Q: One threonine in the target sits at the start of a helix, offering a binder both its hydroxyl and its backbone. The protein is a DUF1922 domain-containing protein from a Candidatus Bathyarchaeota archaeon, and its partner is an 85-residue minibinder.

Target: MYIIINCPTCGKIIMANTVNRTKTCPHCGAKIPVYGAKVLARSDSTQEALTIIQHLKQRENTDPSMITFKKFREKSR

Starting binder: SLKEAEAMAEFMAMNINFLLDAMGVDEHHEDEYYDAADQFGRESEAMIRKSGEFSDKEIDFIMRRYKRMAKKIIKAKIKAAKANS

Predicted structure:
């Protein structure tokens, strides 16, 4: 199962696998206890997790670089 | 068409690259990256089959190409992590 969290140190959105007890933030190197983290979302699906992360990052940037299957097909040249 | 199939494989590779960046690279947990890429491939394949937009031959091409690209992406990310640690 995957969880999507904010790093408590740098605040960036990251994804962790709940099979591990800790996660190292790829942005700042902080070690995050997975089971104590504030979970923004949970998913057993990598497609769903991708969509959630894209949505959350869009709120930060407002640039919808779209990464859904349908959106890519519609923008295919 | 084959061009559309190639574009789909490239789109999947772009998406897995993005997902792995959010996940982070840890040279001690390479299996997690390969497992995530494999799961994403299976989920994407199921969606593509349900869509009916590609033939069985085209889907096979998409999946083979995606797997090759994903493996290269993971190896590159692990190499970059080793260079920085």
């Amino acid at each position: 199962m995957y969880i999507i969290i904010n790093c408590p140190t740098c605040g960036k959105i990251i994804m962790a696998n709940t099979v591990n007890r800790t996660k190292t933030c790829p942005h700042c190197g902080a070690k995050i206890p997975v089971y104590g983290a504030k979970v923004l979302a949970r998913s057993d699906s990598t497609q769903e997790a991708l969509t959630i992360i894209q949505h959350l990052k869009q709120r930060e940037n407002t640039d919808p670089s779209m990464i859904t299957f349908k959106k890519f097909r519609e923008k295919s040249r | 068409s084959l061009k559309e199939a190639e574009a789909m494989a490239e789109f999947m590779a772009m998406n897995i690259n993005f997902l792995l960046d959010a996940m982070g690279v840890d040279e001690h947990h390479e299996d997690e990256y390969y497992d995530a890429a494999d799961q994403f491939g299976r989920e994407s394949e199921a969606m593509i089959r349900k869509s009916g937009e590609f033939s069985d031959k085209e889907i096979d091409f998409i999946m083979r190409r995606y797997k090759r690209m994903a493996k290269k992406i993971i190896k590159a990310k692990i190499k970059a992590a080793k260079a920085n640690s």

Where does the evidence come from?

A: Every structure and outcome is computed, with nothing measured in a lab. Replacements are in the binder, and the residues they touch are the target's. Each trial is compared with the template, the best design so far.

Q: Trial 1 is L19K+G24A+E32R+F54L. In the first helix, L19 packs against M15, L50 and that threonine, T46. E32 hydrogen-bonds to N20, G24 grazes the target, and F54 has no lasting contact. What happens?

A: Predicted binding is sharply reduced, with no reliable placement. Burying lysine's charge in a nonpolar patch is one plausible cause.

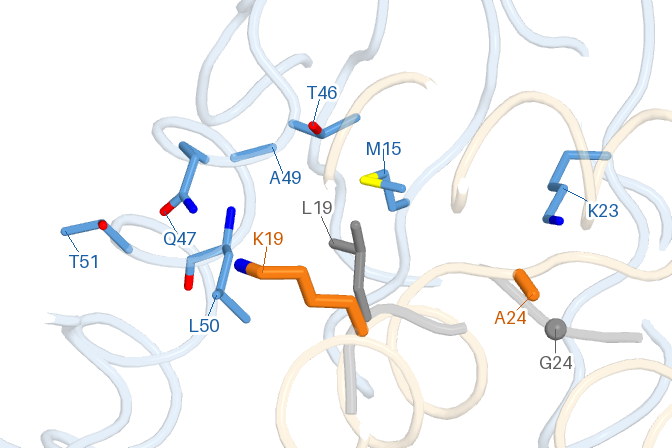
L19K+G24A overlaid on the template's pose near target M15, T46 and L50, with old side chains gray, new ones orange and target residues blue. Here and below, any dashes link polar atoms that lie close in one sampled model; the description keeps to bonds found in a majority of the models.

Q: Trial 2 is E43K+M47Q+E53S. E43, in the second helix, hydrogen-bonds to S45, T46 and Q47. Binder M47 leans on target Q47, and loop residue E53 forms a salt bridge with R73.

A: The predicted effect is strongly negative, leaving the pose uncertain. Glutamate can accept hydrogen bonds from the exposed backbone amides at a helix's start; lysine cannot, which may explain the loss.

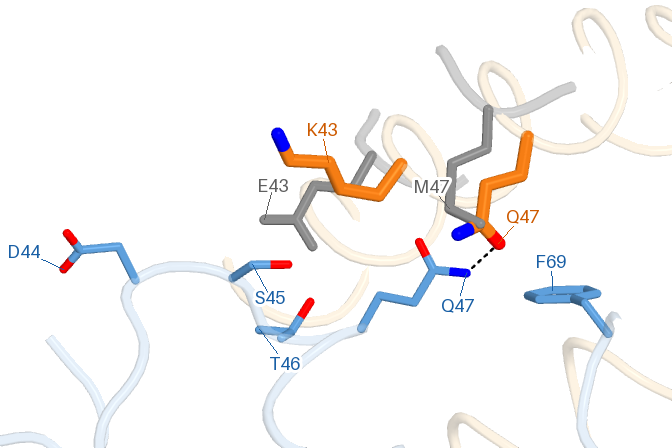
E43K+M47Q beside target S45, T46 and Q47.

Q: What about trial 3, A22G+H29Q+F40L+M47E? A22 bonds backbone to backbone with M15, H29 brushes N20, F40 rests against T46, Q47 and L50, and M47 against Q47.

A: This is a far poorer predicted binder, without a dependable pose. Leucine may underfill the ring's space, and glycine may loosen the first helix.

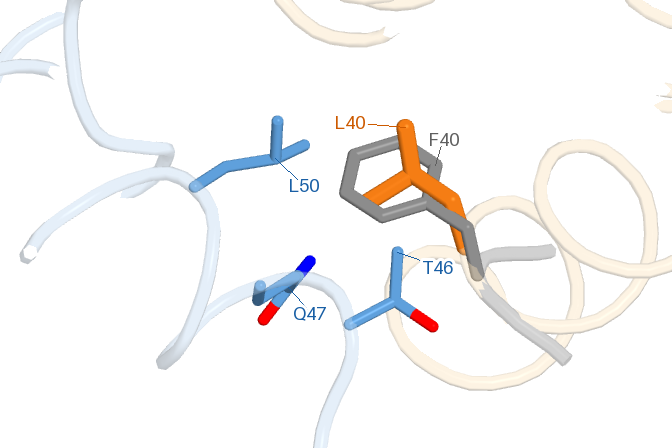
F40L beside target T46, Q47 and L50.

Q: Trial 4 is A7E+H28N+Q39E+S44N. Q39 hydrogen-bonds to the D44 backbone and touches T46, while S44 bonds to Q47. A7 skims F72, and H28 has no stable contact.

A: Predicted binding is reduced. Binder N44 keeps the Q47 bond, and E39 still touches T46 but loses its bond to D44, perhaps because glutamate lacks glutamine's hydrogen-bond donor.

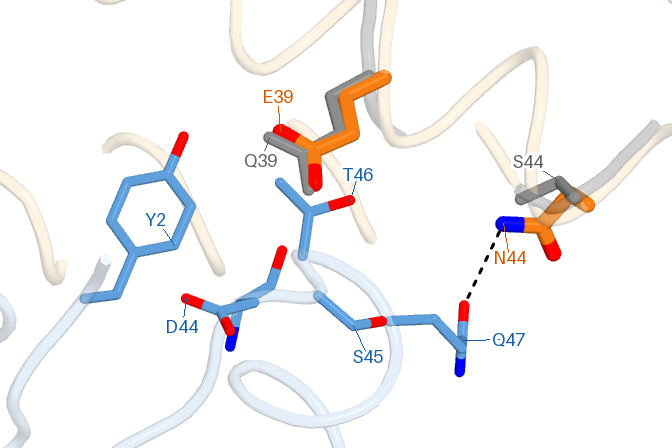
Q39E+S44N near target D44, T46 and Q47.

Q: Trial 5 is A7D+M23K+M47A. Binder M23 lies against M15, its backbone bonded to target K23. A7 grazes F72, and M47 meets Q47.

A: The modelled interface deteriorates badly, and no clear pose emerges. Losing both methionines probably removes useful packing, and the new lysine may repel target K23.

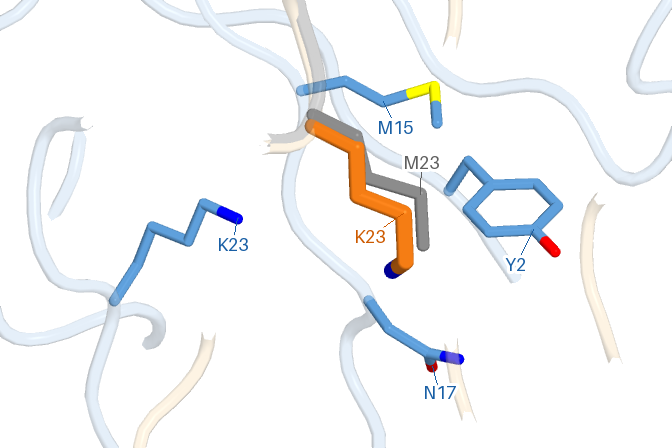
Binder M23K near target Y2, M15 and K23.

Q: Trial 6 combines A7M+A22F+Q39K+E43H. A7 is near F72, A22 bonds to the M15 backbone, and Q39 and E43 bond along the target's D44 to Q47 stretch.

A: Predicted binding is greatly reduced, with placement unresolved. Two polar anchors change together, and phenylalanine could crowd alanine's spot.

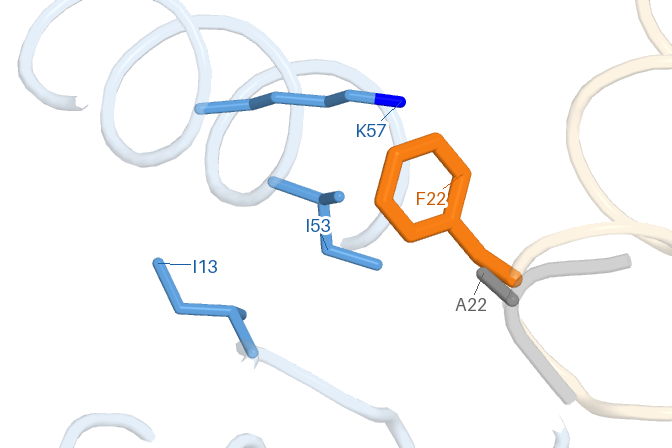
A22F near target I13, I53 and K57.

Q: How does trial 7, M8V+D21Y+G24F+F40S, fare? M8 contacts F69, D21 and G24 skim P26, and F40 covers T46, Q47 and L50.

A: It is a much poorer predicted binder that finds no convincing pose. Shrinking M8 and F40 likely strips away nonpolar contact.

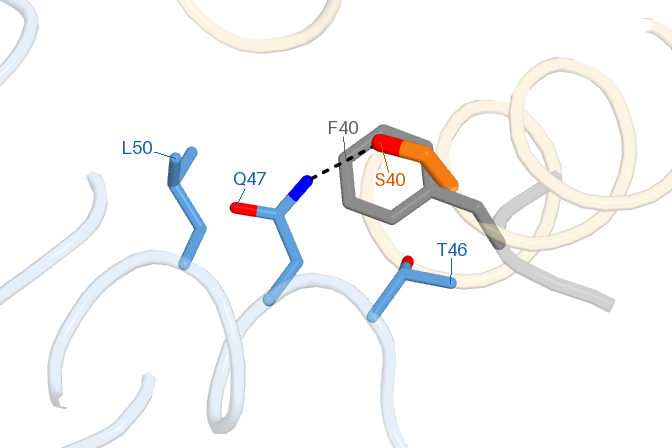
F40S beside target T46, Q47 and L50.

Q: Trial 8 is E32A+Q39N+E43R. These second-helix residues hydrogen-bond to N20, D44 and the S45 to Q47 segment, respectively.

A: The predicted effect is heavily negative, and the pose is doubtful. Alanine's side chain cannot hydrogen-bond, asparagine may fall short, and arginine probably suits the backbone amides poorly.

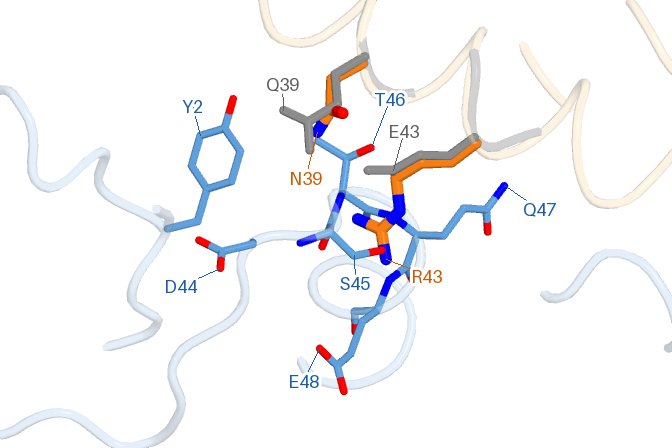
E43R+Q39N overlaid on the template's pose near target D44 to Q47.

Q: Trial 9 is L19S+Q39N+E53Y. L19 sits against M15, T46 and L50, Q39 bonds to D44, and E53 pairs with R73.

A: The modelled interface deteriorates severely, with no trustworthy arrangement. Serine may leave the nonpolar patch uncovered, though the other two replacements could matter as much.

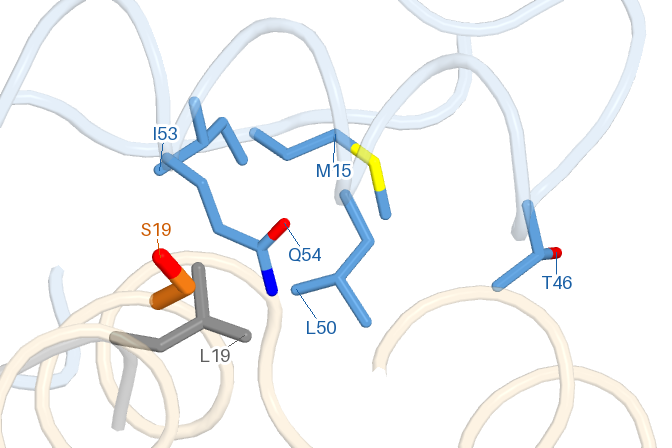
L19S near target M15, T46 and L50.

Q: And trial 10, F11D+F18L+E43P+E53A? F11 packs against I67, T68 and F72, and F18 against L50, I53, Q54 and K57. E43 bonds around T46, and E53 pairs with R73.

A: Predicted binding is drastically reduced, and the binder has no settled position. Aspartate is a poor match for F72's ring, and proline likely disrupts the second helix.

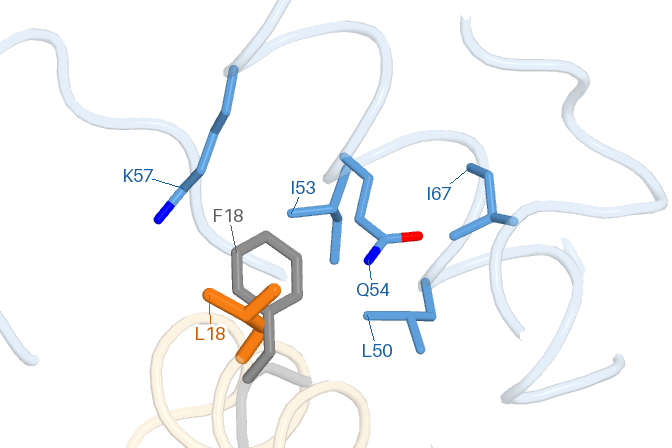
F18L near target L50, I53, Q54 and K57.

Q: Trial 11 is E4F+F18R+I59V. Of these, only F18 holds steady contact, along the target helix from L50 to K57.

A: Predicted binding is improved, and this becomes the template. R18 gives up that packing and hydrogen-bonds to the S65 backbone, while F4 and V59 make no lasting contact. The ring at 18 seems dispensable, but no replacement can be credited alone.

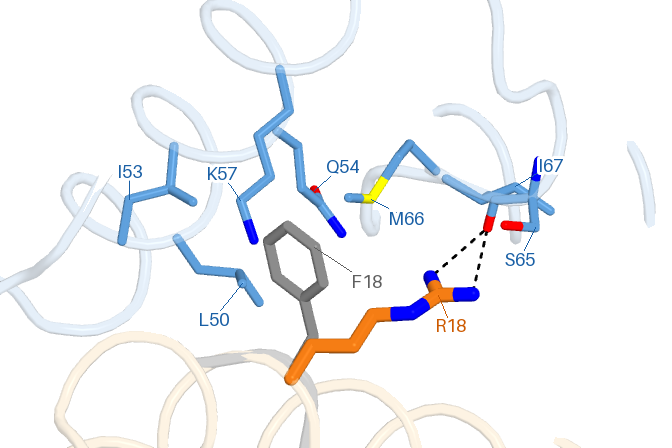
F18R near target L50, Q54 and S65.

Q: Trial 12 is N15M+E43R+E53D. Binder N15 touches L50, E43 bonds around T46, and E53 pairs with R73.

A: The result is a far poorer predicted binder, with no credible pose. Every variant lacking E43 fares this way, suggesting its hydrogen bonds matter, although it never changes alone.

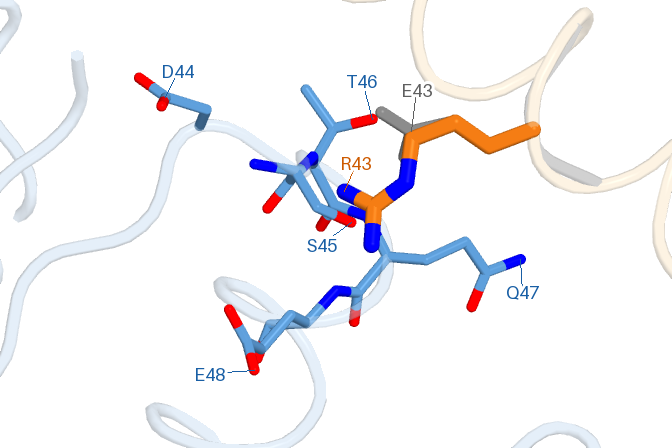
E43R overlaid on the template's pose near target S45, T46 and Q47.

Q: Trial 13 is A22I+E32D+I48L. In this template, A22 touches I53 besides bonding to M15. E32 bonds to N20, and I48 meets F69.

A: The predicted effect is negative. Yet those contacts all survive, I22 also reaches I14 and K57, and binder G24 gains a backbone bond to K23. The contacts do not explain the decline.

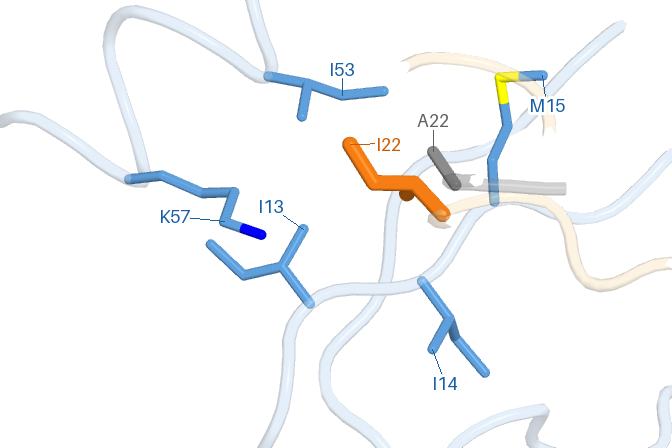
A22I near target I14, M15, I53 and K57.

Q: What of trial 14, M8L+D21E+Q39I? M8 lies against F69 and F72, D21 grazes P26, and Q39 bonds to the D44 backbone.

A: Predicted binding is steeply reduced, leaving no firm pose. Isoleucine cannot make glutamine's hydrogen bond, and branched leucine may fit the two rings less well.

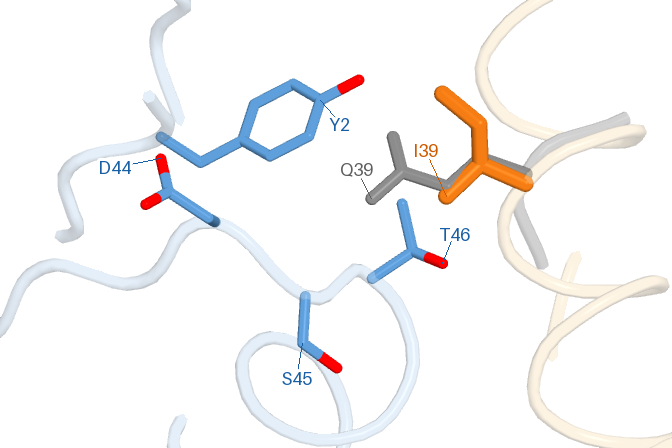
Q39I overlaid on the template's pose near target D44 and T46.

Q: Trial 15 is R18E+A36M+K67R+K72R. R18 bonds to the S65 backbone, and A36 just reaches Y2 and T46. K67 and K72, in the third helix, have no steady contact.

A: The modelled interface improves greatly, making this the template. E18 rests on L50 and hydrogen-bonds to Q54. M36 and binder M23 both now pack against Y2, while L19 loses T46 and A22 loses I53. Covering the tyrosine and bonding to Q54 may both help, but their shares are unknown.

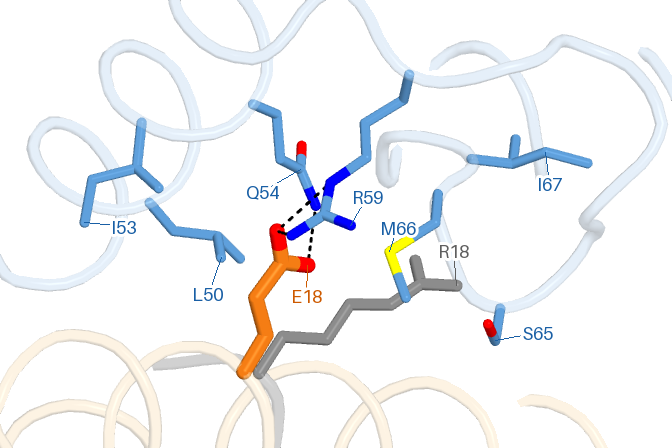
R18E near target L50, Q54 and S65.

Q: Trial 16 is A22D+H29L+M47Y. A22 bonds to the M15 backbone, H29 brushes N20, and M47 leans on Q47.

A: The predicted effect is strongly negative. D22 keeps the backbone bond, touches I53 and forms a salt bridge with K57, while Y47 trades Q47 for F69. Placing a charge against nonpolar I53, or losing the Q47 contact, may outweigh the additions.

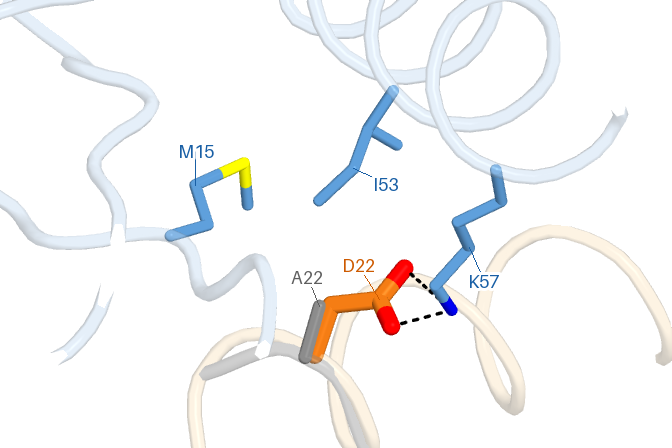
A22D near target M15, I53 and K57.

Q: Trial 17 is L19M+E32L+I48L. L19 contacts M15 and L50, E32 bonds to N20, and I48 only skims F69.

A: This is a poorer predicted binder. M19 adds T46, but L32 exchanges the N20 bond for packing on V19, L48 has no stable contact, and binder E18 leaves L50. Those losses may be responsible.

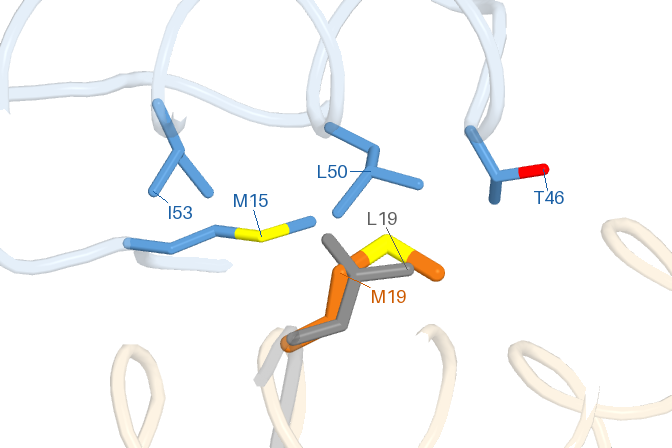
L19M near target M15, T46 and L50.

Q: Which design is best overall?

A: The template from trial 15, a far better predicted binder than the start, carrying E4F+F18E+A36M+I59V+K67R+K72R.

Its sequence: SLKFAEAMAEFMAMNINELLDAMGVDEHHEDEYYDMADQFGRESEAMIRKSGEFSDKEVDFIMRRYRRMAKRIIKAKIKAAKANS

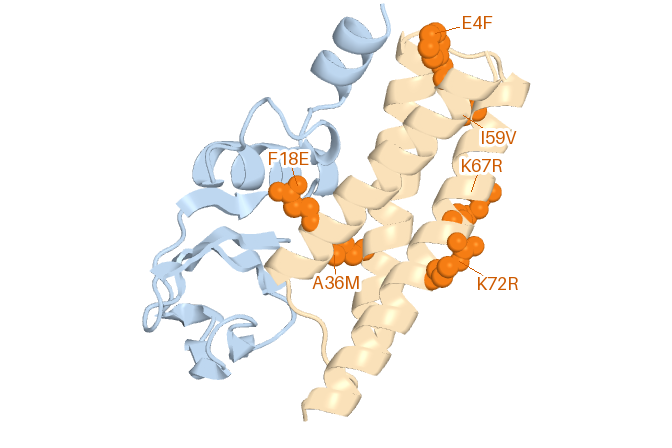
The final complex, with the target pale blue, the binder pale orange and side chains changed from the start as orange spheres.

Q: What does this target want from a binder?

A: The predictions favor hydrogen-bonding side chains where its T46 helix begins: glutamate at binder position 43, glutamine at 39 and serine at 44. They also favor glutamates at 32 and 18, facing target N20 and Q54.

Nonpolar packing supplies much of the rest. Binder F40 and L19 cover target L50, M8 and F11 meet F72, M23 and M36 cover Y2, and M47 rests on Q47. A small alanine at 22 bonds to the M15 backbone.

The predictions disfavor positive charge at 43, polar residues at 19, smaller side chains at 40, and bulk or charge at 22. Because replacements always come in groups, each of these preferences remains an inference.